# Fitting a minibinder to CheW

A surface that mixes greasy side chains, charges and exposed backbone poses a chemical problem: a binder must cover the nonpolar parts without stranding polar groups away from water. Here that surface belongs to the coupling protein CheW from Bacillota, and the binder has 64 residues.

Target sequence: MENVNAIEDKNSESTTSVQYIVVKIGNEQYGIDIKYIDNIVRSQNITRVPKTQSYYKGVINLRGEICPIMSMRLKLGLEPDELTDKTRFIIVKVEGASIGVIVDQVKEVVTLEEEDIERISRSTNDDAAANYINAIGKKDGELISLLDIVSLIVENN

Starting binder: MTVQELIDKVEGIFNKHVLGGTGEVSEKDYREIQRLIRDYLKENPDAARENMKLHPFVPLAFPN

A model of the two together, with the target as the first chain:
């Protein structure tokens, strides 16, 4: 009788946790997997690009690289950004691509275990925000909508 | 042309405005960026899917 699968399951159970940065976008809180985050910077002047998608606010130069800046509010179908001293640009980096996303506030970092995360189906809601939420996290009695940040930055609306 | 050469050209045009402090990319330069990306994708139709470095700039070529 072989117990090799039991060993794998036990090891997988003991090491699975994910860190998320909790951000405020509009009136809601969302989690972004911290592994995609290269940097968080204060809002700064954006060089506008004419005739683009409304959520494509323009570009900045970040350490010699042109970094496009996307509005999370507009991408999620919310009201336009209201920039304040709490506004942050989160620089997301995926496979060498850098894009900055505007969030209203960075709240905290949370660590979620596999048991704290409930995957959800995206298929039944026409709400733009729901199209980019693939899980719900539970921490300290609060629910956190976990964003599929890769799909969000690569998909065109 | 390689995808990196395309990205370098596009970034060069952007930096003319970003580093020059103009506040907005001119209409002329925007059209040139669009042309560069469109011409590249015409000859390399899978490039945006296959190269994540290009992906953030694709919306510029197809804004609608």
């Amino acid at each position: 009788m072989e117990n090799v699968n039991a060993i794998e399951d036990k090891n997988s159970e003991s090491t699975t946790s994910v860190q998320y940065i909790v951000v405020k976008i509009g009136n809601e809180q969302y989690g972004i997997d911290i592994k995609y985050i290269d940097n968080i910077v204060r809002s700064q002047n954006i060089t506008r690009v004419p005739k683009t998608q409304s959520y494509y606010k323009g570009v900045i130069n970040l350490r010699g690289e042109i970094c496009p800046i996307m509005s999370m509010r507009l991408k999620l179908g919310l009201e336009p950004d209201e920039l304040t001293d709490k506004t942050r640009f989160i620089i997301v980096k995926v496979e060498g691509a850098s894009i900055g996303v505007i969030v209203d506030q960075v709240k905290e970092v949370v660590t979620l275990e596999e048991e704290d995360i409930e995957r959800i189906s995206r298929s039944t809601n026409d709400d733009a925000a729901a199209n980019y939420i693939n899980a719900i996290g539970k921490k300290d009695g609060e629910l956190i909508s976990l964003l599929d940040i890769v799909s969000l930055i690569v998909e065109n609306n | 042309m390689t995808v990196q050469e395309l990205i370098d050209k596009v970034e060069g045009i952007f930096n003319k405005h970003v580093l020059g402090g103009t506040g907005e990319v001119s209409e002329k330069d925007y059209r040139e960026i669009q042309r560069l990306i469109r011409d590249y994708l015409k000859e390399n139709p899978d490039a945006a899917r296959e190269n994540m470095k290009l992906h953030p700039f694709v919306p510029l070529a197809f804004p609608n």

All structures and binding effects here are computed, and would need experiments to confirm them. Each round makes replacements in the parent sequence, the best binder so far. Target residues are marked as CheW's; all others are the binder's.

## Helix 1 and its neighbors

Round 1. V18 rests on CheW's T47 and N61, K53 grazes its G96, and L60 lies against its Y56. Does V18→K/K53→A/L60→D bind more tightly or more loosely than the parent sequence?

Result: Much more loosely, by prediction, with no reliable placement on the target. Charging two nonpolar contacts may be responsible, though the replacements cannot be separated.

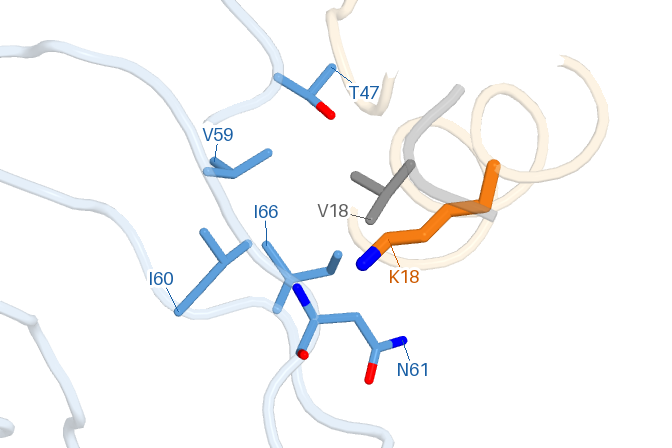
V18→K overlaid on the parent pose near CheW's T47 and N61, with the old side chain gray, the new one orange and target residues blue. Throughout, dashed lines are the polar contacts of just the one model drawn; only those that persist from model to model count as bonds in the text.

Round 2. G23, in a loop, forms a backbone hydrogen bond with CheW's R48. How does V18→H/G23→Y/K53→M stack up against the parent sequence?

Result: Far behind in predicted binding, with no dependable pose. The loop may need glycine's flexibility, but any of the three could be at fault.

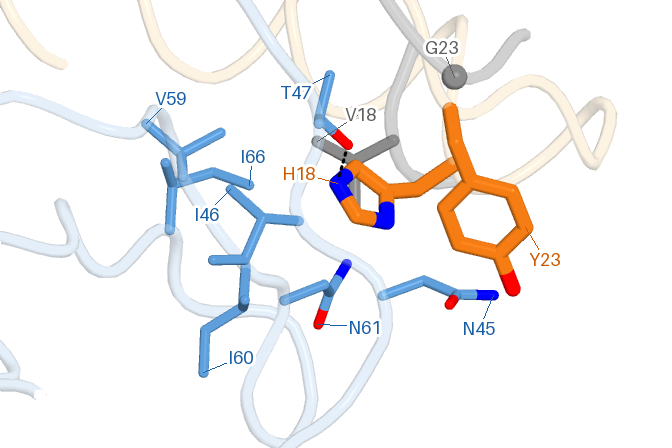
V18→H and G23→Y near CheW's I46, T47 and N61.

Round 3. Y30, in helix 2, covers CheW's V49, P50, K51 and T52. Does Y30→H bind better or worse?

Result: Far worse; modelled binding drops and no convincing complex forms. In this sequence, the smaller, more polar ring may cover that loop too poorly.

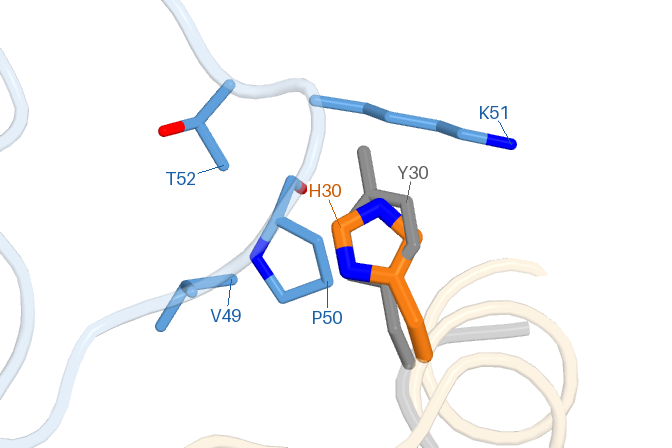
Y30→H overlaid on the parent pose beside CheW's V49 through T52.

## The charged margins

Round 4. K53, in helix 3, only brushes CheW's G96. Is K53→W likely to strengthen binding?

Result: No, it is predicted to weaken it greatly. W53 finds no lasting partner. Elsewhere, E27 reaches CheW's K51 and L19 leaves its N61, but these shifts do not clearly explain the loss.

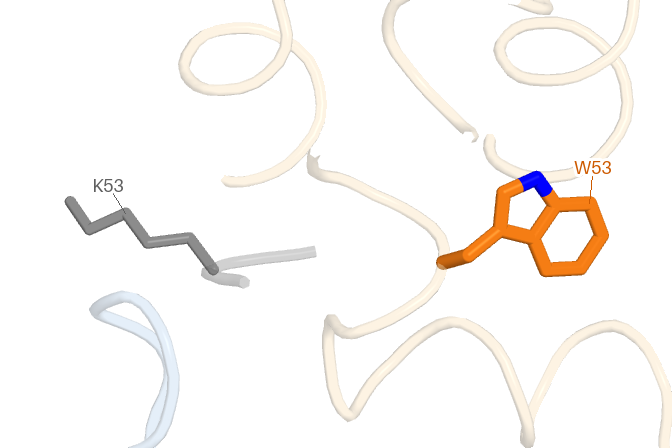
K53→W, with the parent binder overlaid on the new pose and no target residue close enough to draw.

Round 5. L19 touches CheW's N61, E24 forms a salt bridge with its R48, and R31 sits near its like-charged K51. Does L19→H/E24→Y/R31→V tighten or loosen binding?

Result: Predicted binding is much looser. H19 hydrogen-bonds to CheW's N61, Y24 still lies against its R48, and V31 has no steady partner. Losing the salt bridge may outweigh any relief from repulsion.

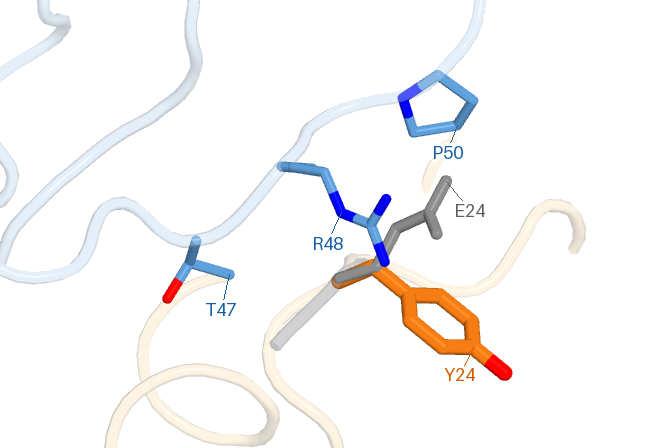
E24→Y beside CheW's T47, R48 and P50.

Round 6. M52, in helix 3, leans on CheW's E95. How does M52→E compare with the parent sequence?

Result: Far behind it, as computed. E52 touches CheW's E95 and G96, so contact survives, but two neighboring carboxylates probably repel.

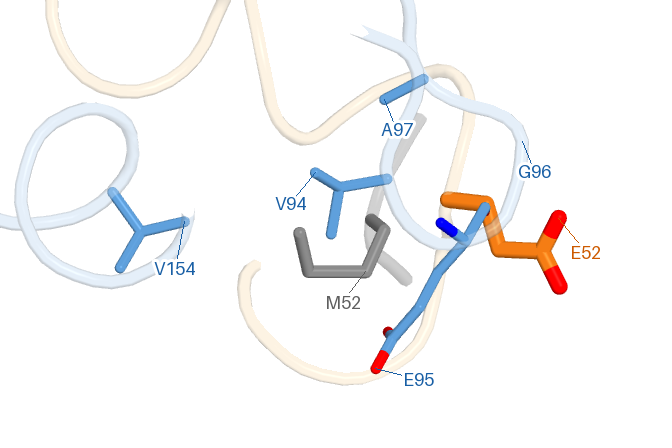
M52→E near CheW's V94, E95 and G96.

## The central strands and adjoining loop

Round 7. E11 hydrogen-bonds to the backbone of CheW's I66, V18 meets its T47 and N61, and terminal N64 skims its Q53. Does E11→D/V18→F/N64→V bind better or worse?

Result: Much worse in the prediction. F18 additionally reaches CheW's I60 and I66, and V64 bonds to its K51 backbone. However, the shorter D11 loses its hydrogen bond, as does N15 with CheW's N61. Extra packing may not repay those losses.

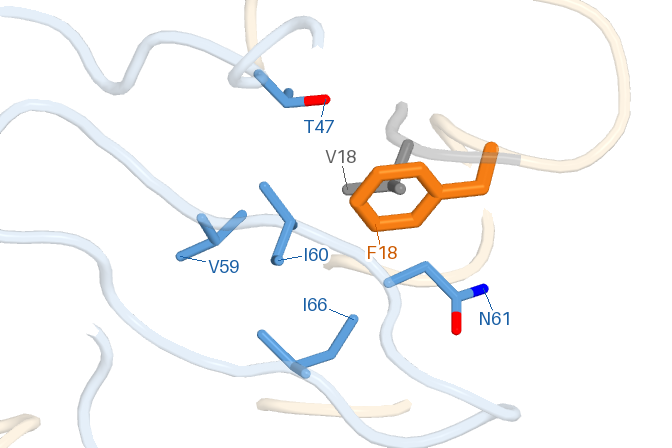
V18→F among CheW's T47, I60, N61 and I66.

Round 8. V25, in the loop, pairs backbone to backbone with CheW's R48. Is V25→H likely to strengthen binding?

Result: No, a large weakening is expected, and no trustworthy pose emerges. Valine's branched side chain may favor the extended shape that such pairing needs.

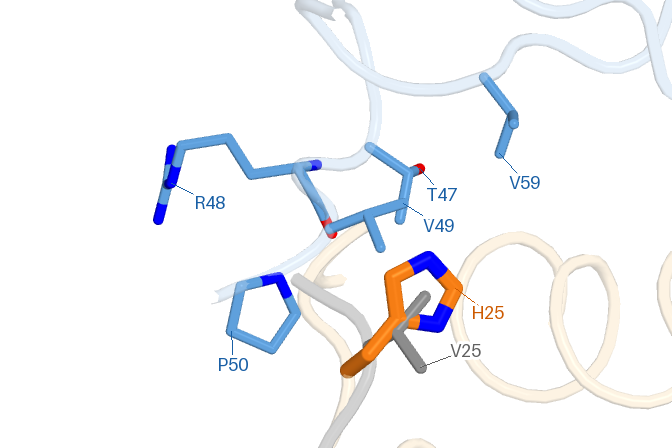
V25→H overlaid on the parent pose near CheW's R48, V49 and P50.

Round 9. F14, in helix 1, presses against CheW's V59 and I66. Does F14→Q hold the target more tightly or more loosely?

Result: Far more loosely, the model suggests, with no settled placement. A polar amide probably cannot stand in for a ring against these greasy side chains.

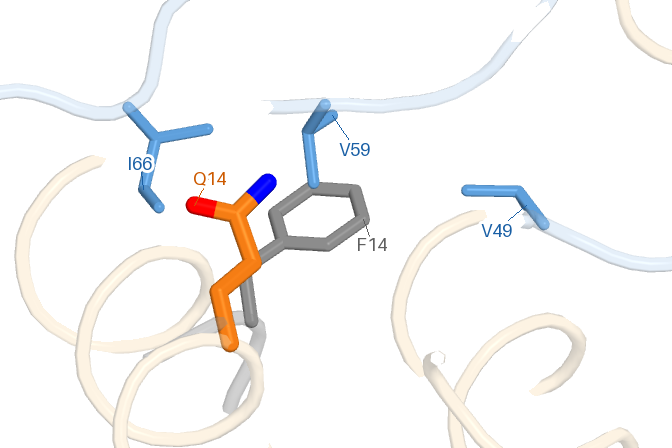
F14→Q overlaid on the parent pose near CheW's V49, V59 and I66.

## CheW's C-terminal end and the center of the site

Round 10. H55, in helix 3, rests on CheW's V154. How does H55→R stack up?

Result: Ahead in predicted binding, so R55 joins the parent sequence. It keeps that contact and hydrogen-bonds to CheW's N156 and V154 backbone, while F14 gains CheW's V49. Arginine's reach and multiple donors probably suit this chain end.

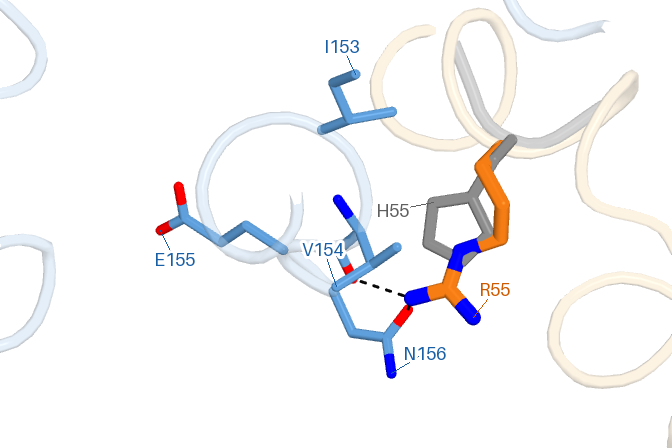
H55→R beside CheW's V154 and N156.

Round 11. Y30 still spans CheW's V49 through T52. Does Y30→L bind better or worse?

Result: Far worse; computed binding falls and the pose is uncertain. Hydrophobicity alone seems insufficient, perhaps because a flat ring fits this loop better.

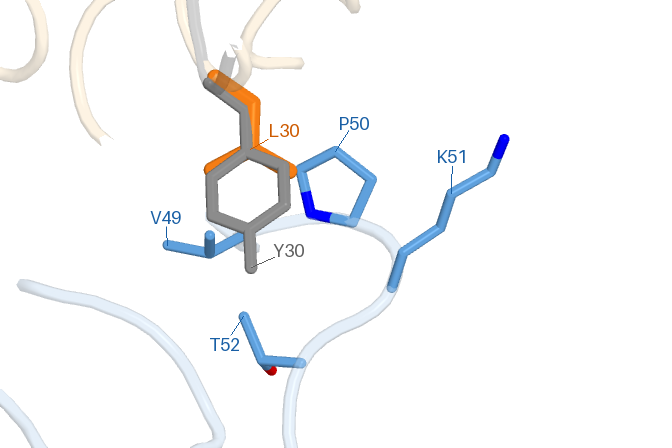
Y30→L overlaid on the parent pose beside CheW's V49 through T52.

Round 12. V18 remains against CheW's T47 and N61. Is V18→N likely to strengthen binding?

Result: No, predicted binding weakens sharply. N18 holds no steady contact, and E24 loses its salt bridge to CheW's R48. This lone replacement suggests that valine's nonpolar packing helps seat the surrounding interface.

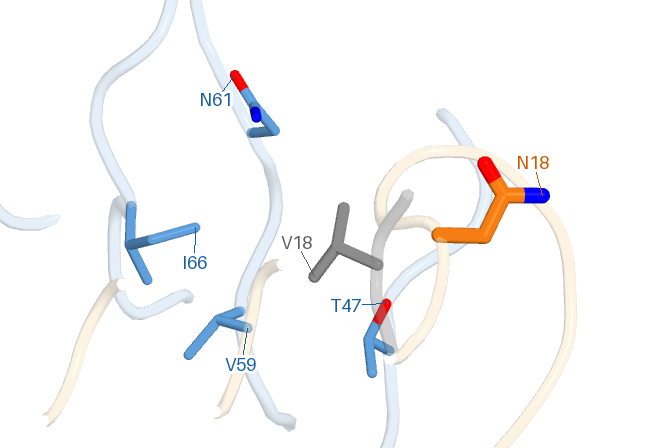
V18→N near CheW's T47, V59 and N61.

Round 13. P59, in helix 3, touches CheW's Y56 and makes a backbone hydrogen bond to its Q53. Does P59→L bind more tightly or more loosely?

Result: More tightly, by prediction, and L59 is carried forward. It lies against CheW's Y56 and V154, while L60 gains CheW's T52 and P68. Broader nonpolar coverage may outweigh the lost backbone bonds, and removing proline may relax the helix.

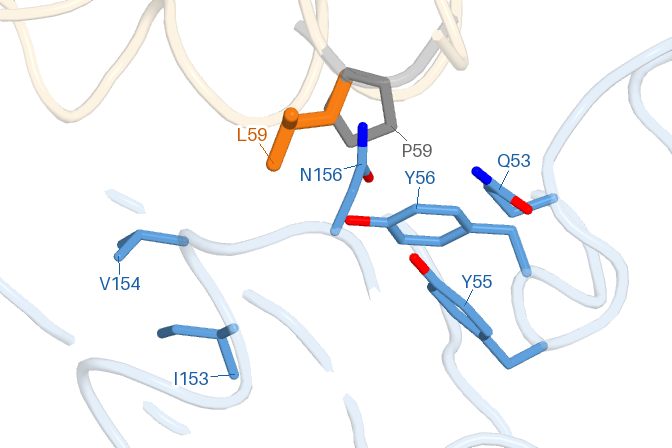
P59→L near CheW's Q53, Y56 and V154.

## The loops and the helix faces

Round 14. V18 meets CheW's T47 and N61, E24 pairs with its R48, and K53 skims its E95 through A97. Where does V18→H/E24→Q/K53→H stand against the parent sequence?

Result: Far behind in modelled binding. H18 hydrogen-bonds to CheW's T47, Q24 bonds to its R48, and H53 touches its A97. These may be poor compensation for the salt bridge and E11's bond to the target backbone, both lost.

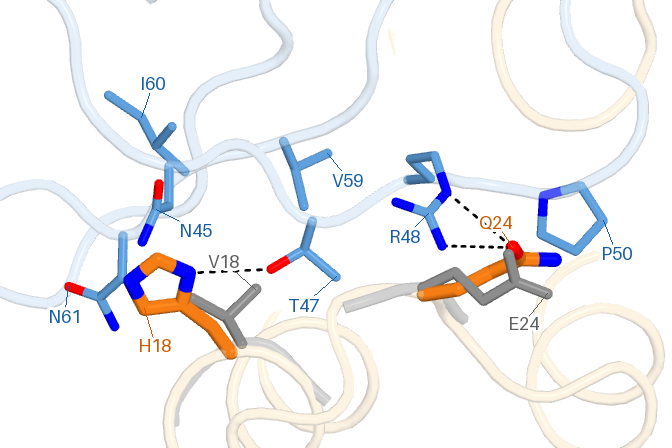
V18→H and E24→Q near CheW's T47, R48 and N61.

Round 15. F62, in the binder's tail, only grazes CheW's N156. Does F62→W bind better or worse?

Result: Much worse, as computed. W62 is just as peripheral, while L19 leaves CheW's N61 and L60 leaves its T52. The local contacts offer no clear explanation.

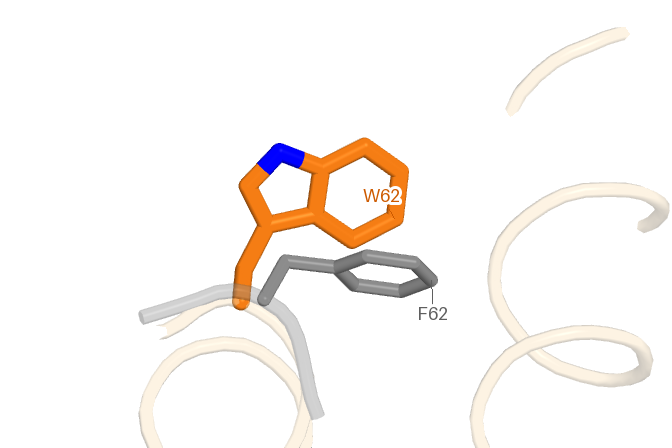
F62→W, with no target residue close enough to draw.

Round 16. Y30 covers CheW's V49 through K51, P56 touches its A97 and I99, and A61 has no steady partner. Is Y30→H/P56→I/A61→L likely to strengthen binding?

Result: Yes, the prediction improves, and all three are kept. H30 hydrogen-bonds to CheW's P50 backbone, I56 meets its P68 and I153, and L61 brushes its V49. K53 gains a salt bridge to CheW's E65, while R55 loses its bond to the target backbone. Since Y30→H alone fared badly, histidine's value probably depends on the surrounding sequence, and no single replacement can take the credit.

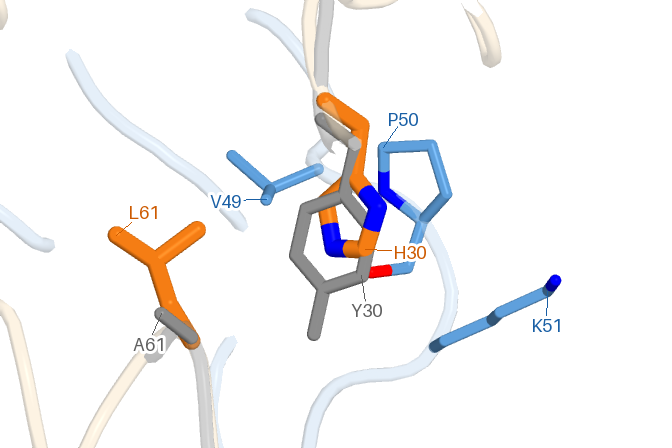
Y30→H and A61→L near CheW's V49, P50 and K51.

Round 17. F14 covers CheW's V49, V59 and I66, S26 has no steady contact, and E27 touches CheW's P50 and pairs with its K51. Does F14→Y/S26→E/E27→D tighten or loosen binding?

Result: It is expected to loosen greatly. Y14 retains only CheW's I66, E26 finds no partner, and D27 loses the salt bridge. A hydroxyl in a greasy patch and a shortened acid could both contribute.

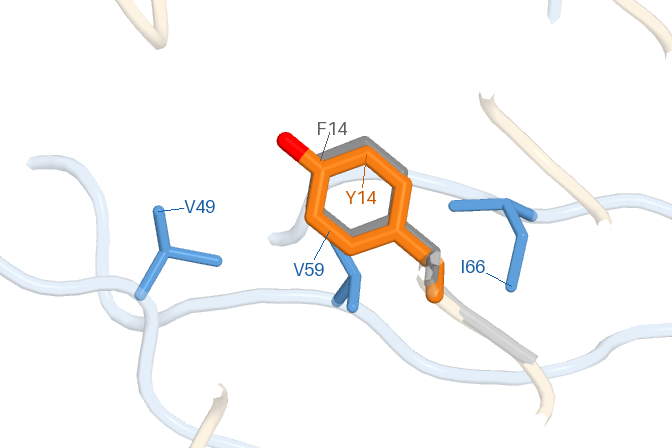
F14→Y beside CheW's V49, V59 and I66.

## The whole interface

The best design comes from round 16, carries Y30→H/H55→R/P56→I/P59→L/A61→L, and is predicted to bind far better than the start.

Final binder: MTVQELIDKVEGIFNKHVLGGTGEVSEKDHREIQRLIRDYLKENPDAARENMKLRIFVLLLFPN

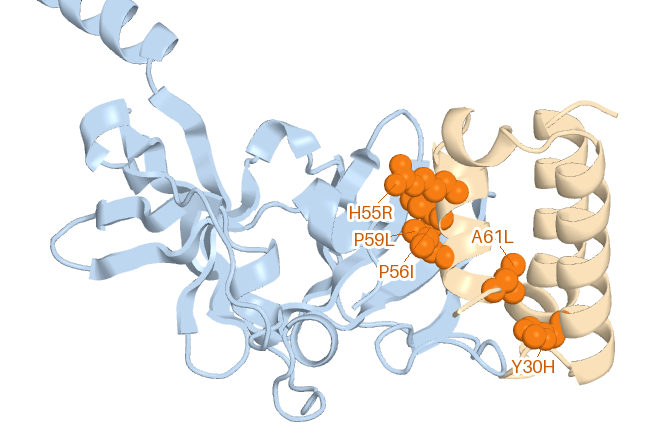
The final complex, with CheW pale blue, the binder pale orange and side chains that differ from the start as orange spheres.

What does CheW want from a binder? The predictions favor a nonpolar center, with phenylalanine at 14 against CheW's V49, V59 and I66, and compact valine at 18. Beside them, E11 and N15 supply hydrogen bonds. G23 and V25 pair with the backbone of CheW's R48, while glutamates at 24 and 27 meet the charges of its R48 and K51. Position 30 appears to prefer a ring: tyrosine, or histidine in the final context.

Along helix 3, the predictions favor methionine at 52, lysine at 53, arginine at 55 and leucine at 59, with I56 and L60 completing the nonpolar face. They disfavor polar replacements at 14, 18 and 25, an acid facing CheW's E95, and tryptophan at 53 or 62. Shortening or neutralizing the contacting glutamates also looks unfavorable, although that evidence comes only from combined replacements.